A nanobody against a DIX domain-containing protein

The site on this chordate DIX domain-containing protein mixes hydrophobic and aromatic side chains on β-strands with charged residues close by. The chemical problem is to cover the greasy surface without burying a charge that has no partner.

Target sequence: MITELPHSQSSPTVSSACTKVLYFTDRSLTPFMVNIPKRLGEVTLKDFKAAIDREGNHRYHFKALDPEFGTVKEEVFHDDDAIPGWEGKIVAWVEEDHGEN

Starting nanobody: QVQLQESGGGLVQPGGSLRLSCAASGRIRGENLMSWFRQAPGKEREFVAVALDSGGGTFYADSVQGRFTVSRDDAKNTVYLQMNSLKPEDTAVYYCAIYIILSRRSSETYWGQGTQVTVSS

Co-folded model of the target and the binder:
């Protein structure tokens, strides 16, 4: 359990801002979409996990824009880490983690 | 409840262009995304492109990035796939799909019947 800087009681101000999430899984042909009621940049891996609500261990890759290499997939491991995205959107790949449990 | 009808497939020479359309009929309530998939003979169906509603953007498979453009007309509930610089490996049945968010934990997915695209070699 990692302690972040405390959000003041004014920090949880309700916002209309949302982040749209497009994600692909290894079990379905179609992608899925969910909305997370936080601004891009404030969305953490913990928030993402809660939004997709999938059981078991997974690996999570996200589309990231690299100014030198273009579009890359960035793996995120820690629940408190922010998720990369752009223009209020996150693109993710969610894969079952069969070997490292 | 939602029906999808693809059109615009056909035979085209390498380097040519085609524009596919997919009209959704029925009741579409909620945020949604409209996607294109394709299935070549002997292969699994694969993702091609997706358009999110309300100007939410687009996303493409690497194999078609820069050659294909997905767009949508939300007033007509129609998604388009402009396919340029076509190659023989683009030969496939192209399917439209819509994913509709009904609630936090409820969604629906509907598929069209497909339209054949053949790029002659």
């Amino acid at each position: 359990m990692i302690t972040e800087l405390p959000h003041s009681q004014s920090s949880p101000t309700v916002s209309s801002a949302c982040t749209k999430v497009l994600y692909f899984t290894d079990r379905s042909l179609t992608p899925f979409m969910v909305n997370i009621p936080k601004r891009l940049g404030e969305v953490t891996l913990k928030d993402f996990k809660a939004a997709i609500d999938r059981e078991g261990n997974h690996r999570y890759h996200f589309k990231a824009l690299d100014p030198e290499f273009g579009t890359v997939k960035e793996e995120v491991f820690h629940d408190d880490d922010a998720i990369p995205g752009w223009e209020g959107k996150i693109v993710a790949w969610v894969e079952e983690d069969h070997g490292e449990n | 409840q939602v029906q999808l009808q693809e059109s615009g497939g056909g035979l085209v020479q390498p380097g040519g262009s085609l524009r596919l359309s997919c009209a959704a009929s029925g009741r579409i309530r909620g945020e949604n995304l409209m996607s294109w998939f394709r299935q070549a003979p002997g292969k699994e169906r694969e993702f091609v492109a997706v358009a999110l509603d309300s100007g939410g953007g687009t996303f493409y498979a690497d194999s078609v990035q820069g050659r294909f453009t997905v767009s949508r007309d939300d007033a007509k509930n129609t998604v388009y796939l402009q396919m340029n610089s076509l190659k023989p490996e683009d030969t496939a049945v192209y399917y439209c799909a819509i994913y509709i968010i009904l609630s936090r934990r409820s969604s629906e997915t509907y598929w069209g019947q497909g339209t054949q695209v053949t790029v002659s070699s």

Every structure and binding effect here is a computational prediction, with no experiment behind it. Numbering runs sequentially along each chain, without an antibody scheme. Each variant is made from the reference, the best design so far, and compared with it. The starting nanobody has no reliable docking position.

Thr109→Val changes a CDR3 residue with no assignable contacts. The prediction flags it as probably looser than the reference. The pose stays unresolved, so contacts cannot explain the cost of swapping a hydroxyl for a methyl.

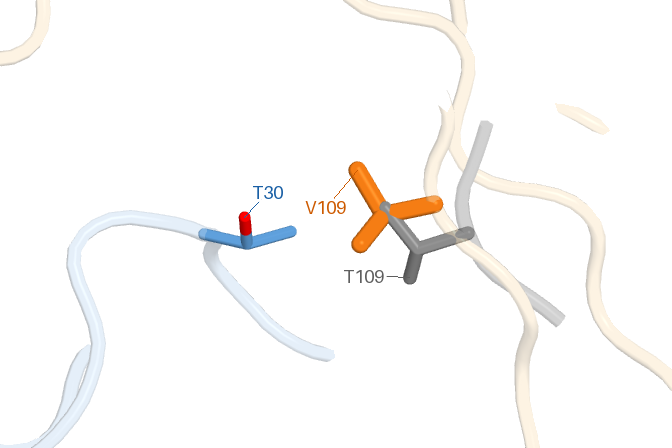
Thr109→Val near target Thr30, with the old side chain gray, the new one orange and target residues blue. Throughout, dashed lines are the polar contacts of just the one model drawn; the text follows the consensus of the predictions, so the two can differ.

Glu31→Thr removes a charge from CDR1, where the partners are also undefined. This binder is expected to hold the target less avidly than the reference. It too finds no settled pose, leaving the cause open.

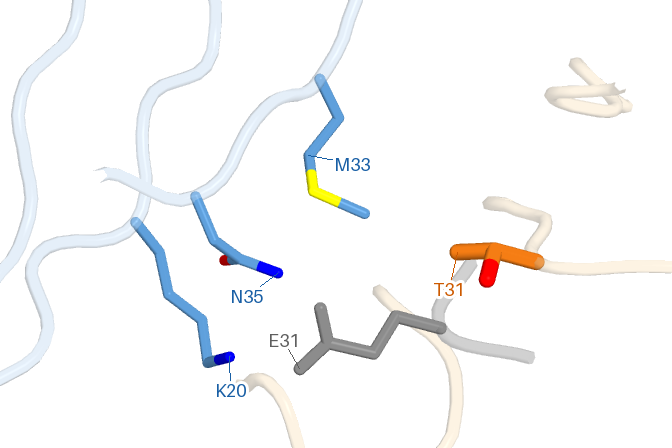
Glu31→Thr with target Lys20, Met33 and Asn35.

Arg104→Pro replaces a long, flexible CDR3 residue whose contacts are unknown. In predicted binding it is an improvement, and it becomes the reference. The proline makes no consistent contact with the target, so it may work by restricting the loop's backbone.

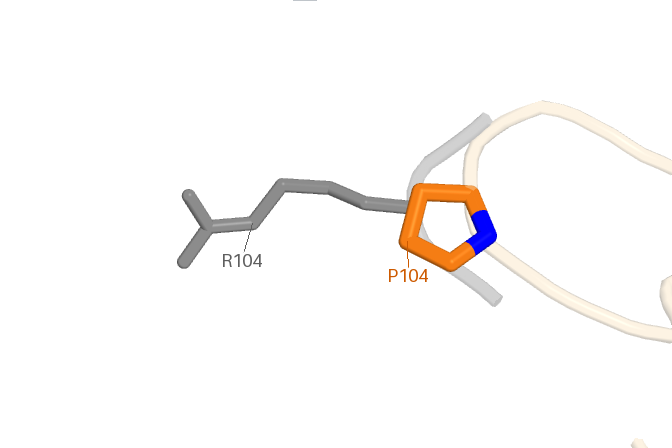
Arg104→Pro, with no target residue near enough to draw.

Thr109→Ala shortens a residue that now grazes target Thr30. Computed affinity is greatly diminished, and the pose becomes uncertain. So faint a contact hardly explains this. Since valine also fared worse, the threonine's hydroxyl may help organize the loop.

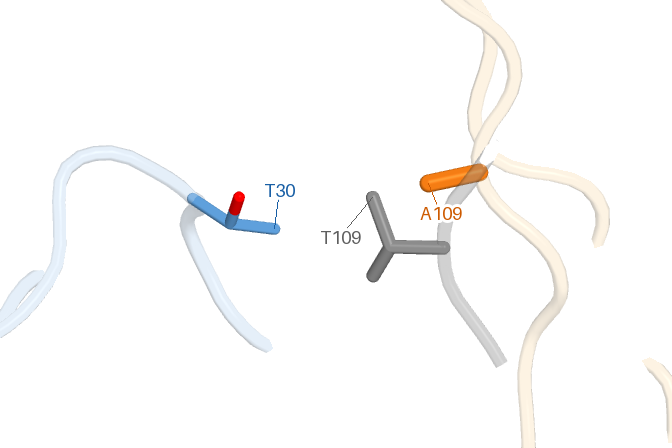
Thr109→Ala beside target Thr30.

Leu52→Ile alters a CDR2 residue resting on target Leu22 and Met33. It is flagged as probably tighter in the model and is carried forward. Isoleucine keeps Met33 and trades Leu22 for Lys20 and Lys89. Its branching may better fit the methionine and the hydrocarbon stems of the lysines.

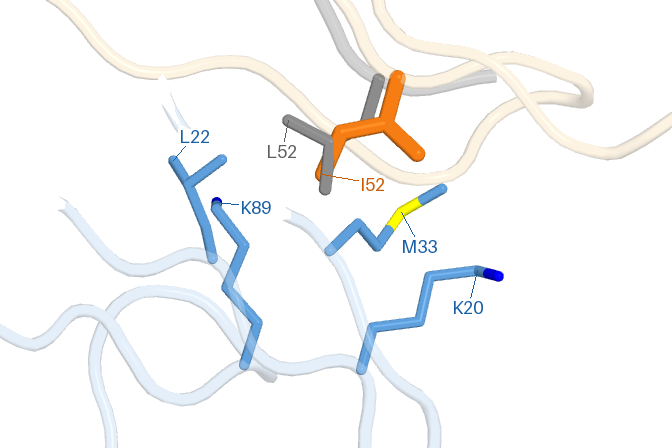
Leu52→Ile among target Lys20, Leu22, Met33 and Lys89.

Tyr99→Ile removes a CDR3 ring that lies against target Phe32. The binder is predicted to bind far more avidly, and this becomes the reference. Isoleucine sits on target Thr30 and Pro31 instead. Binder Pro104 gains a backbone hydrogen bond to target Tyr23 and packing on Val34, and binder Arg105 reaches target Ile52, while binder Leu33 leaves target Leu22, Pro31 and Phe32. The compact side chain seems to let CDR3 seat itself differently.

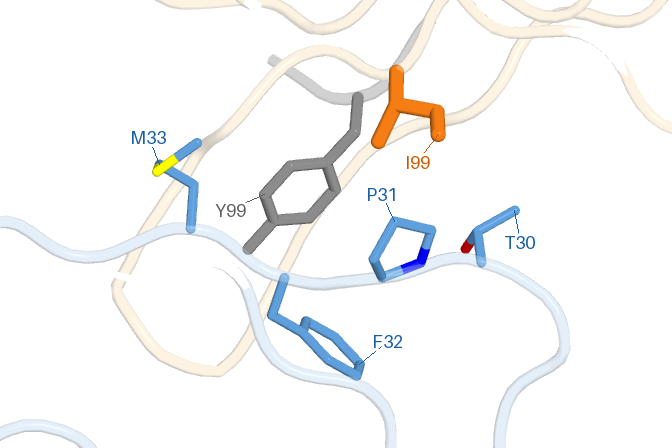
Tyr99→Ile with target Thr30, Pro31, Phe32 and Met33.

Ile52→Glu puts a charge where the binder packs against target Met33 and Lys89. For modelled binding this is a large step backward. Glutamate keeps Met33, leaves Lys89, and both packs and forms a salt bridge with target Lys20, but binder Glu31 loses its own bridge to that lysine. Binder Arg105 also slips off target Ile52, though Thr109 gains packing on target Thr30. The new ion pair probably just displaces an old one, while placing a carboxylate on a hydrophobic spot.

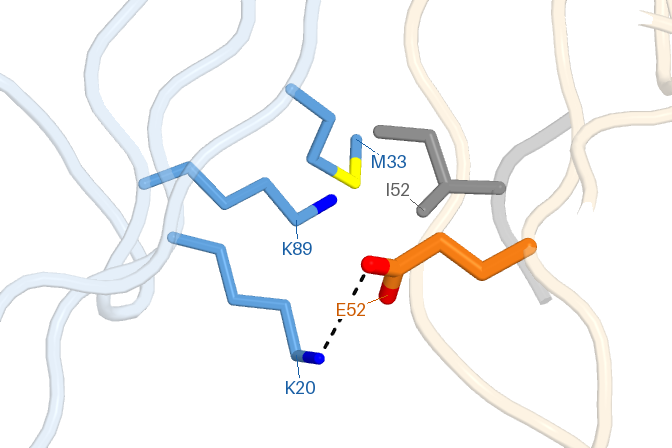
Ile52→Glu with target Lys20, Met33 and Lys89.

Glu31→Asp shortens the binder residue that pairs with target Lys20. Predicted affinity falls sharply, and no dependable pose remains. With threonine also unfavorable, the position appears to need both glutamate's charge and its reach.

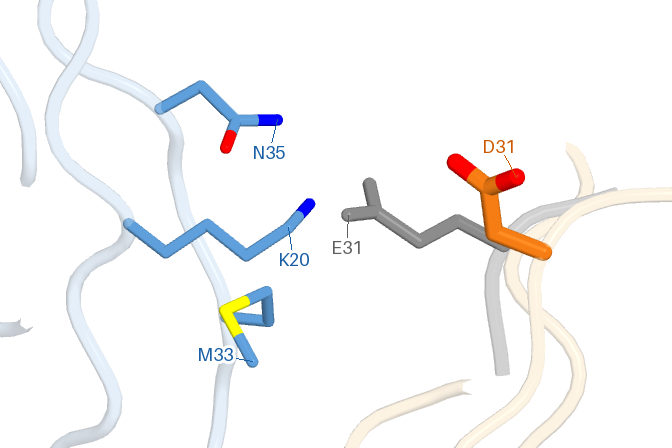
Glu31→Asp, laid onto the reference pose, with target Lys20, Met33 and Asn35.

Ser103→Ala removes a hydroxyl from a CDR3 residue that only brushes target Met33. The model flags it as probably much looser than the reference. Alanine brushes Met33 in the same way, so the contacts offer no explanation.

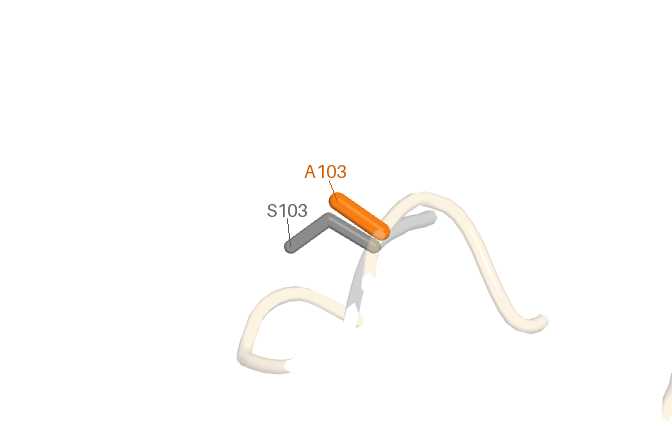
Ser103→Ala, with no target residue near enough to draw.

Ser103→Arg puts a large cation at that same glancing contact. This binder is also expected to bind far less avidly. Arginine finds no stable partner on the target. Because both a smaller and a larger residue lose, serine may have a role in shaping the loop.

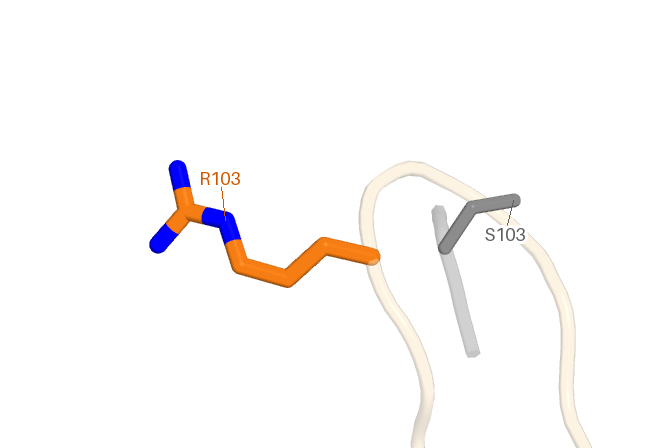
Ser103→Arg, with no target residue close enough to show.

Phe59→Gln replaces a CDR2 ring that nestles against target Leu22, Phe24, Lys63, Val91 and Trp93. In predicted binding it is neither a gain nor a loss, and phenylalanine stays. Glutamine still packs on Phe24, Val91 and Trp93 and hydrogen-bonds to Lys63, which loses its salt bridge with binder Asp62. Binder Leu33 and Ile52 take over target Leu22, and Leu33 also reaches Pro31. These exchanges may roughly cancel.

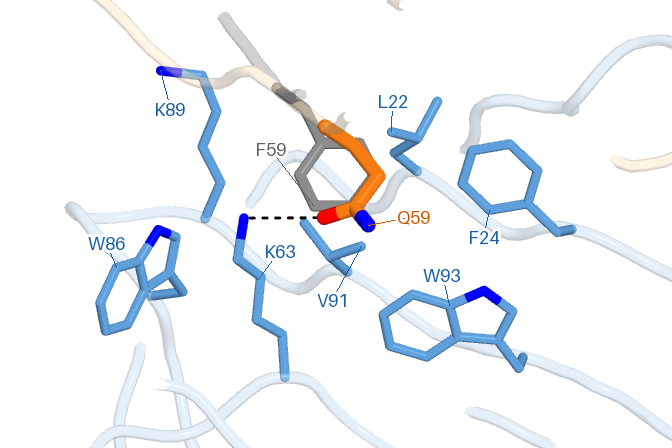
Phe59→Gln with target Leu22, Phe24, Lys63, Trp86, Lys89, Val91 and Trp93.

Pro104→Lys changes the binder residue that packs on target Val34 and bonds through its backbone to Tyr23. Computed affinity is greatly diminished. The binder no longer docks reliably, consistent with a loop that benefits from proline's rigidity.

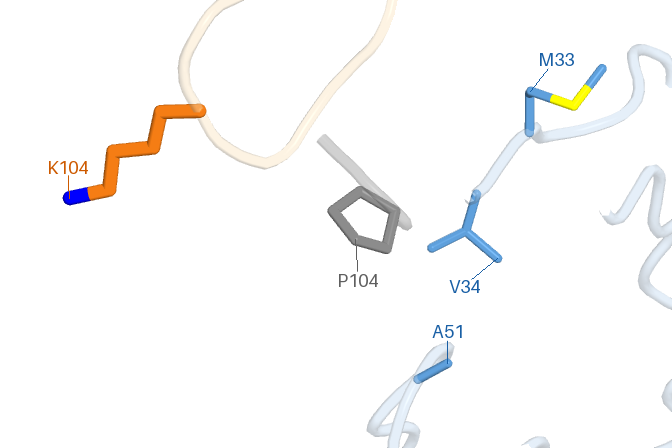
Pro104→Lys, laid onto the reference pose, with target Met33, Val34 and Ala51.

Arg105→Gly strips a CDR3 side chain that packs on target Ile52 and Arg54 and engages Asp53 through a salt bridge and a hydrogen bond to its backbone. It is flagged as probably indistinguishable from the reference in the model, and is not adopted. Those contacts vanish, and glycine takes over the backbone bond to target Tyr23 from binder Pro104. The arginine's contacts may barely repay the cost of desolvating and immobilizing it.

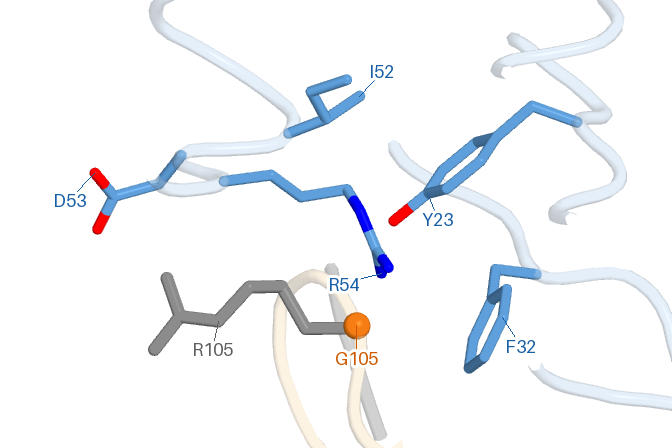
Arg105→Gly with target Tyr23, Phe32, Ile52, Asp53 and Arg54.

Ile101→Asp charges a CDR3 residue that rests on target Met33. The binder is predicted to bind less avidly than the reference. Aspartate holds no lasting contact, binder Pro104 loses its bond to target Tyr23, and Arg105 stops packing on target Ile52 and Arg54, although binder Ser107 settles on target Phe32. A carboxylate presumably prefers water to methionine and unsettles the loop.

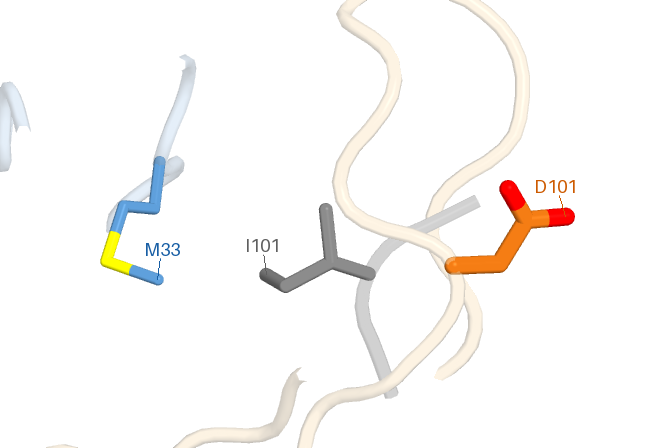
Ile101→Asp beside target Met33.

Ser106→Leu enlarges a CDR3 residue that skims target Phe32. Modelled binding neither gains nor loses, and serine stays. Leucine only skims the ring too, so its extra hydrophobic surface probably goes unused.

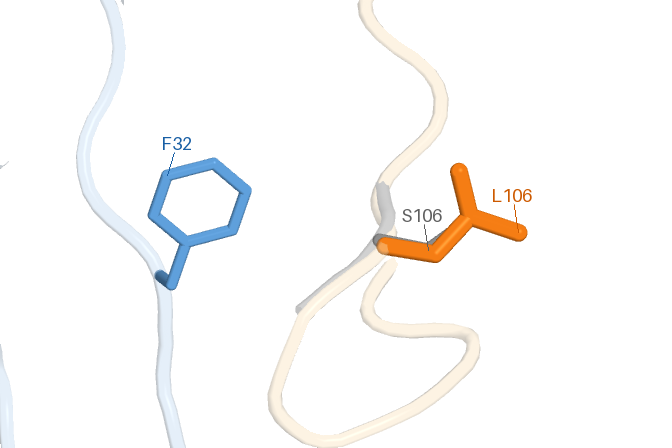
Ser106→Leu beside target Phe32.

Ile99→Leu moves a branch point in the binder residue lying on target Thr30 and Pro31. Predicted affinity drops steeply. Leucine shifts to target Phe32, where tyrosine sat, and binder Pro104 loses Tyr23 and Val34 while Arg105 loses target Ile52. These are the contacts that arrived with isoleucine, suggesting that its β-branched shape matters more than hydrophobicity alone.

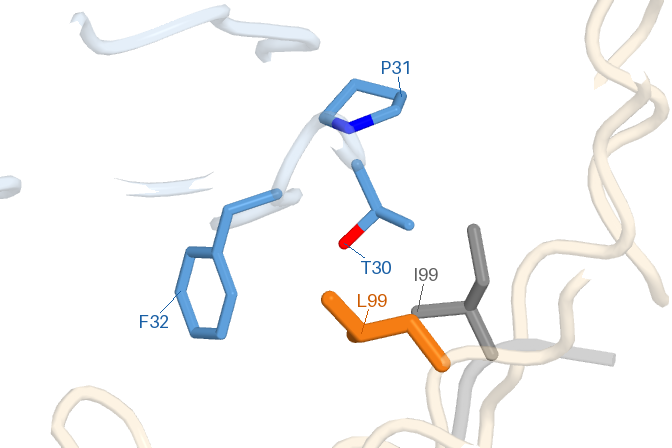
Ile99→Leu with target Thr30, Pro31 and Phe32.

Pro104→Arg restores the starting residue at the contact with target Tyr23 and Val34. The prediction flags it as probably much looser. Yet arginine keeps both contacts and adds packing and a salt bridge with target Asp53, plus a hydrogen bond to the Ala50 backbone. The contacts do not account for the loss, but lost rigidity would fit both this and the lysine variant.

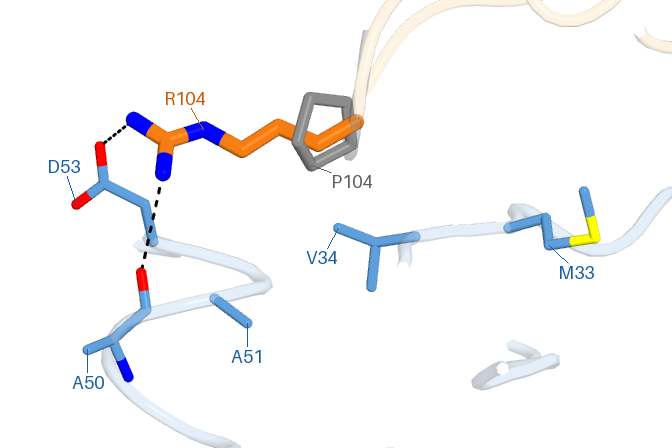
Pro104→Arg with target Met33, Val34, Ala50, Ala51 and Asp53.

Ser107→Asp adds a charge to a CDR3 residue in light contact with target Thr30 and Phe32. This binder is expected to bind far less avidly than the reference. Aspartate presses on Phe32 and binder Ile52 gains target Leu22, but binder Asp62 loses its bridge to target Lys63, and Arg105 its packing on target Ile52 and Arg54. A carboxylate against an aromatic ring is a poor match and may shift the whole binder.

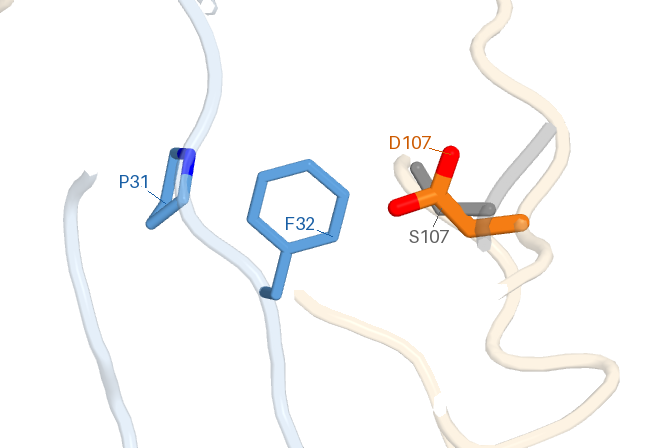
Ser107→Asp with target Pro31 and Phe32, the reference laid onto the variant's pose.

The best design carries Leu52→Ile + Tyr99→Ile + Arg104→Pro. It is predicted to bind far better than the start, with a confidently modelled interface.

Final nanobody: QVQLQESGGGLVQPGGSLRLSCAASGRIRGENLMSWFRQAPGKEREFVAVAIDSGGGTFYADSVQGRFTVSRDDAKNTVYLQMNSLKPEDTAVYYCAIIIILSPRSSETYWGQGTQVTVSS

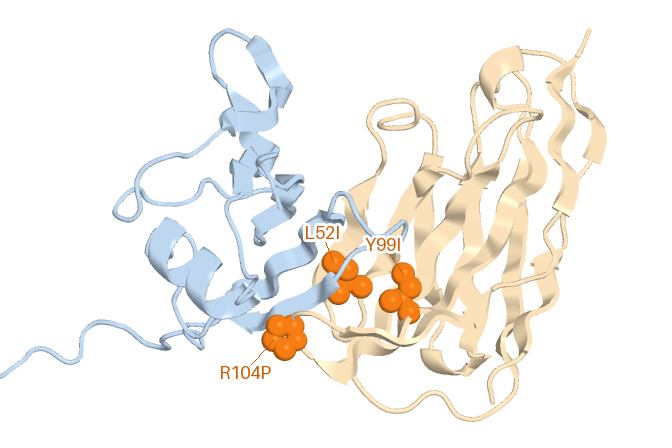
The final complex, with the target pale blue, the binder pale orange and the side chains that differ from the start as orange spheres.

The predictions favor compact hydrophobic residues at the core: binder Ile99 on target Thr30 and Pro31, and binder Ile52 and Ile101 on target Met33. They favor proline at binder 104, beside target Tyr23 and Val34, and a full-length glutamate at binder 31 for target Lys20. Binder Phe59 covers the patch around target Phe24, Val91 and Trp93, where glutamine also serves. Other contacts are present but were never mutated: framework Phe37, Arg45 and Trp111 around target Leu29, Phe47 on target Phe24, Asp62 paired with target Lys63, and the Thr58 backbone bonded to target Lys89.

Binder positions 105 and 106 tolerate the changes tried, whereas Ser103 and Thr109 are best kept despite touching little. The predictions disfavor acids at binder 52, 101 and 107, leucine or tyrosine at 99, and long cations at 103 and 104. On this surface they reward side-chain shape and, apparently, a well-ordered CDR3 more than added salt bridges.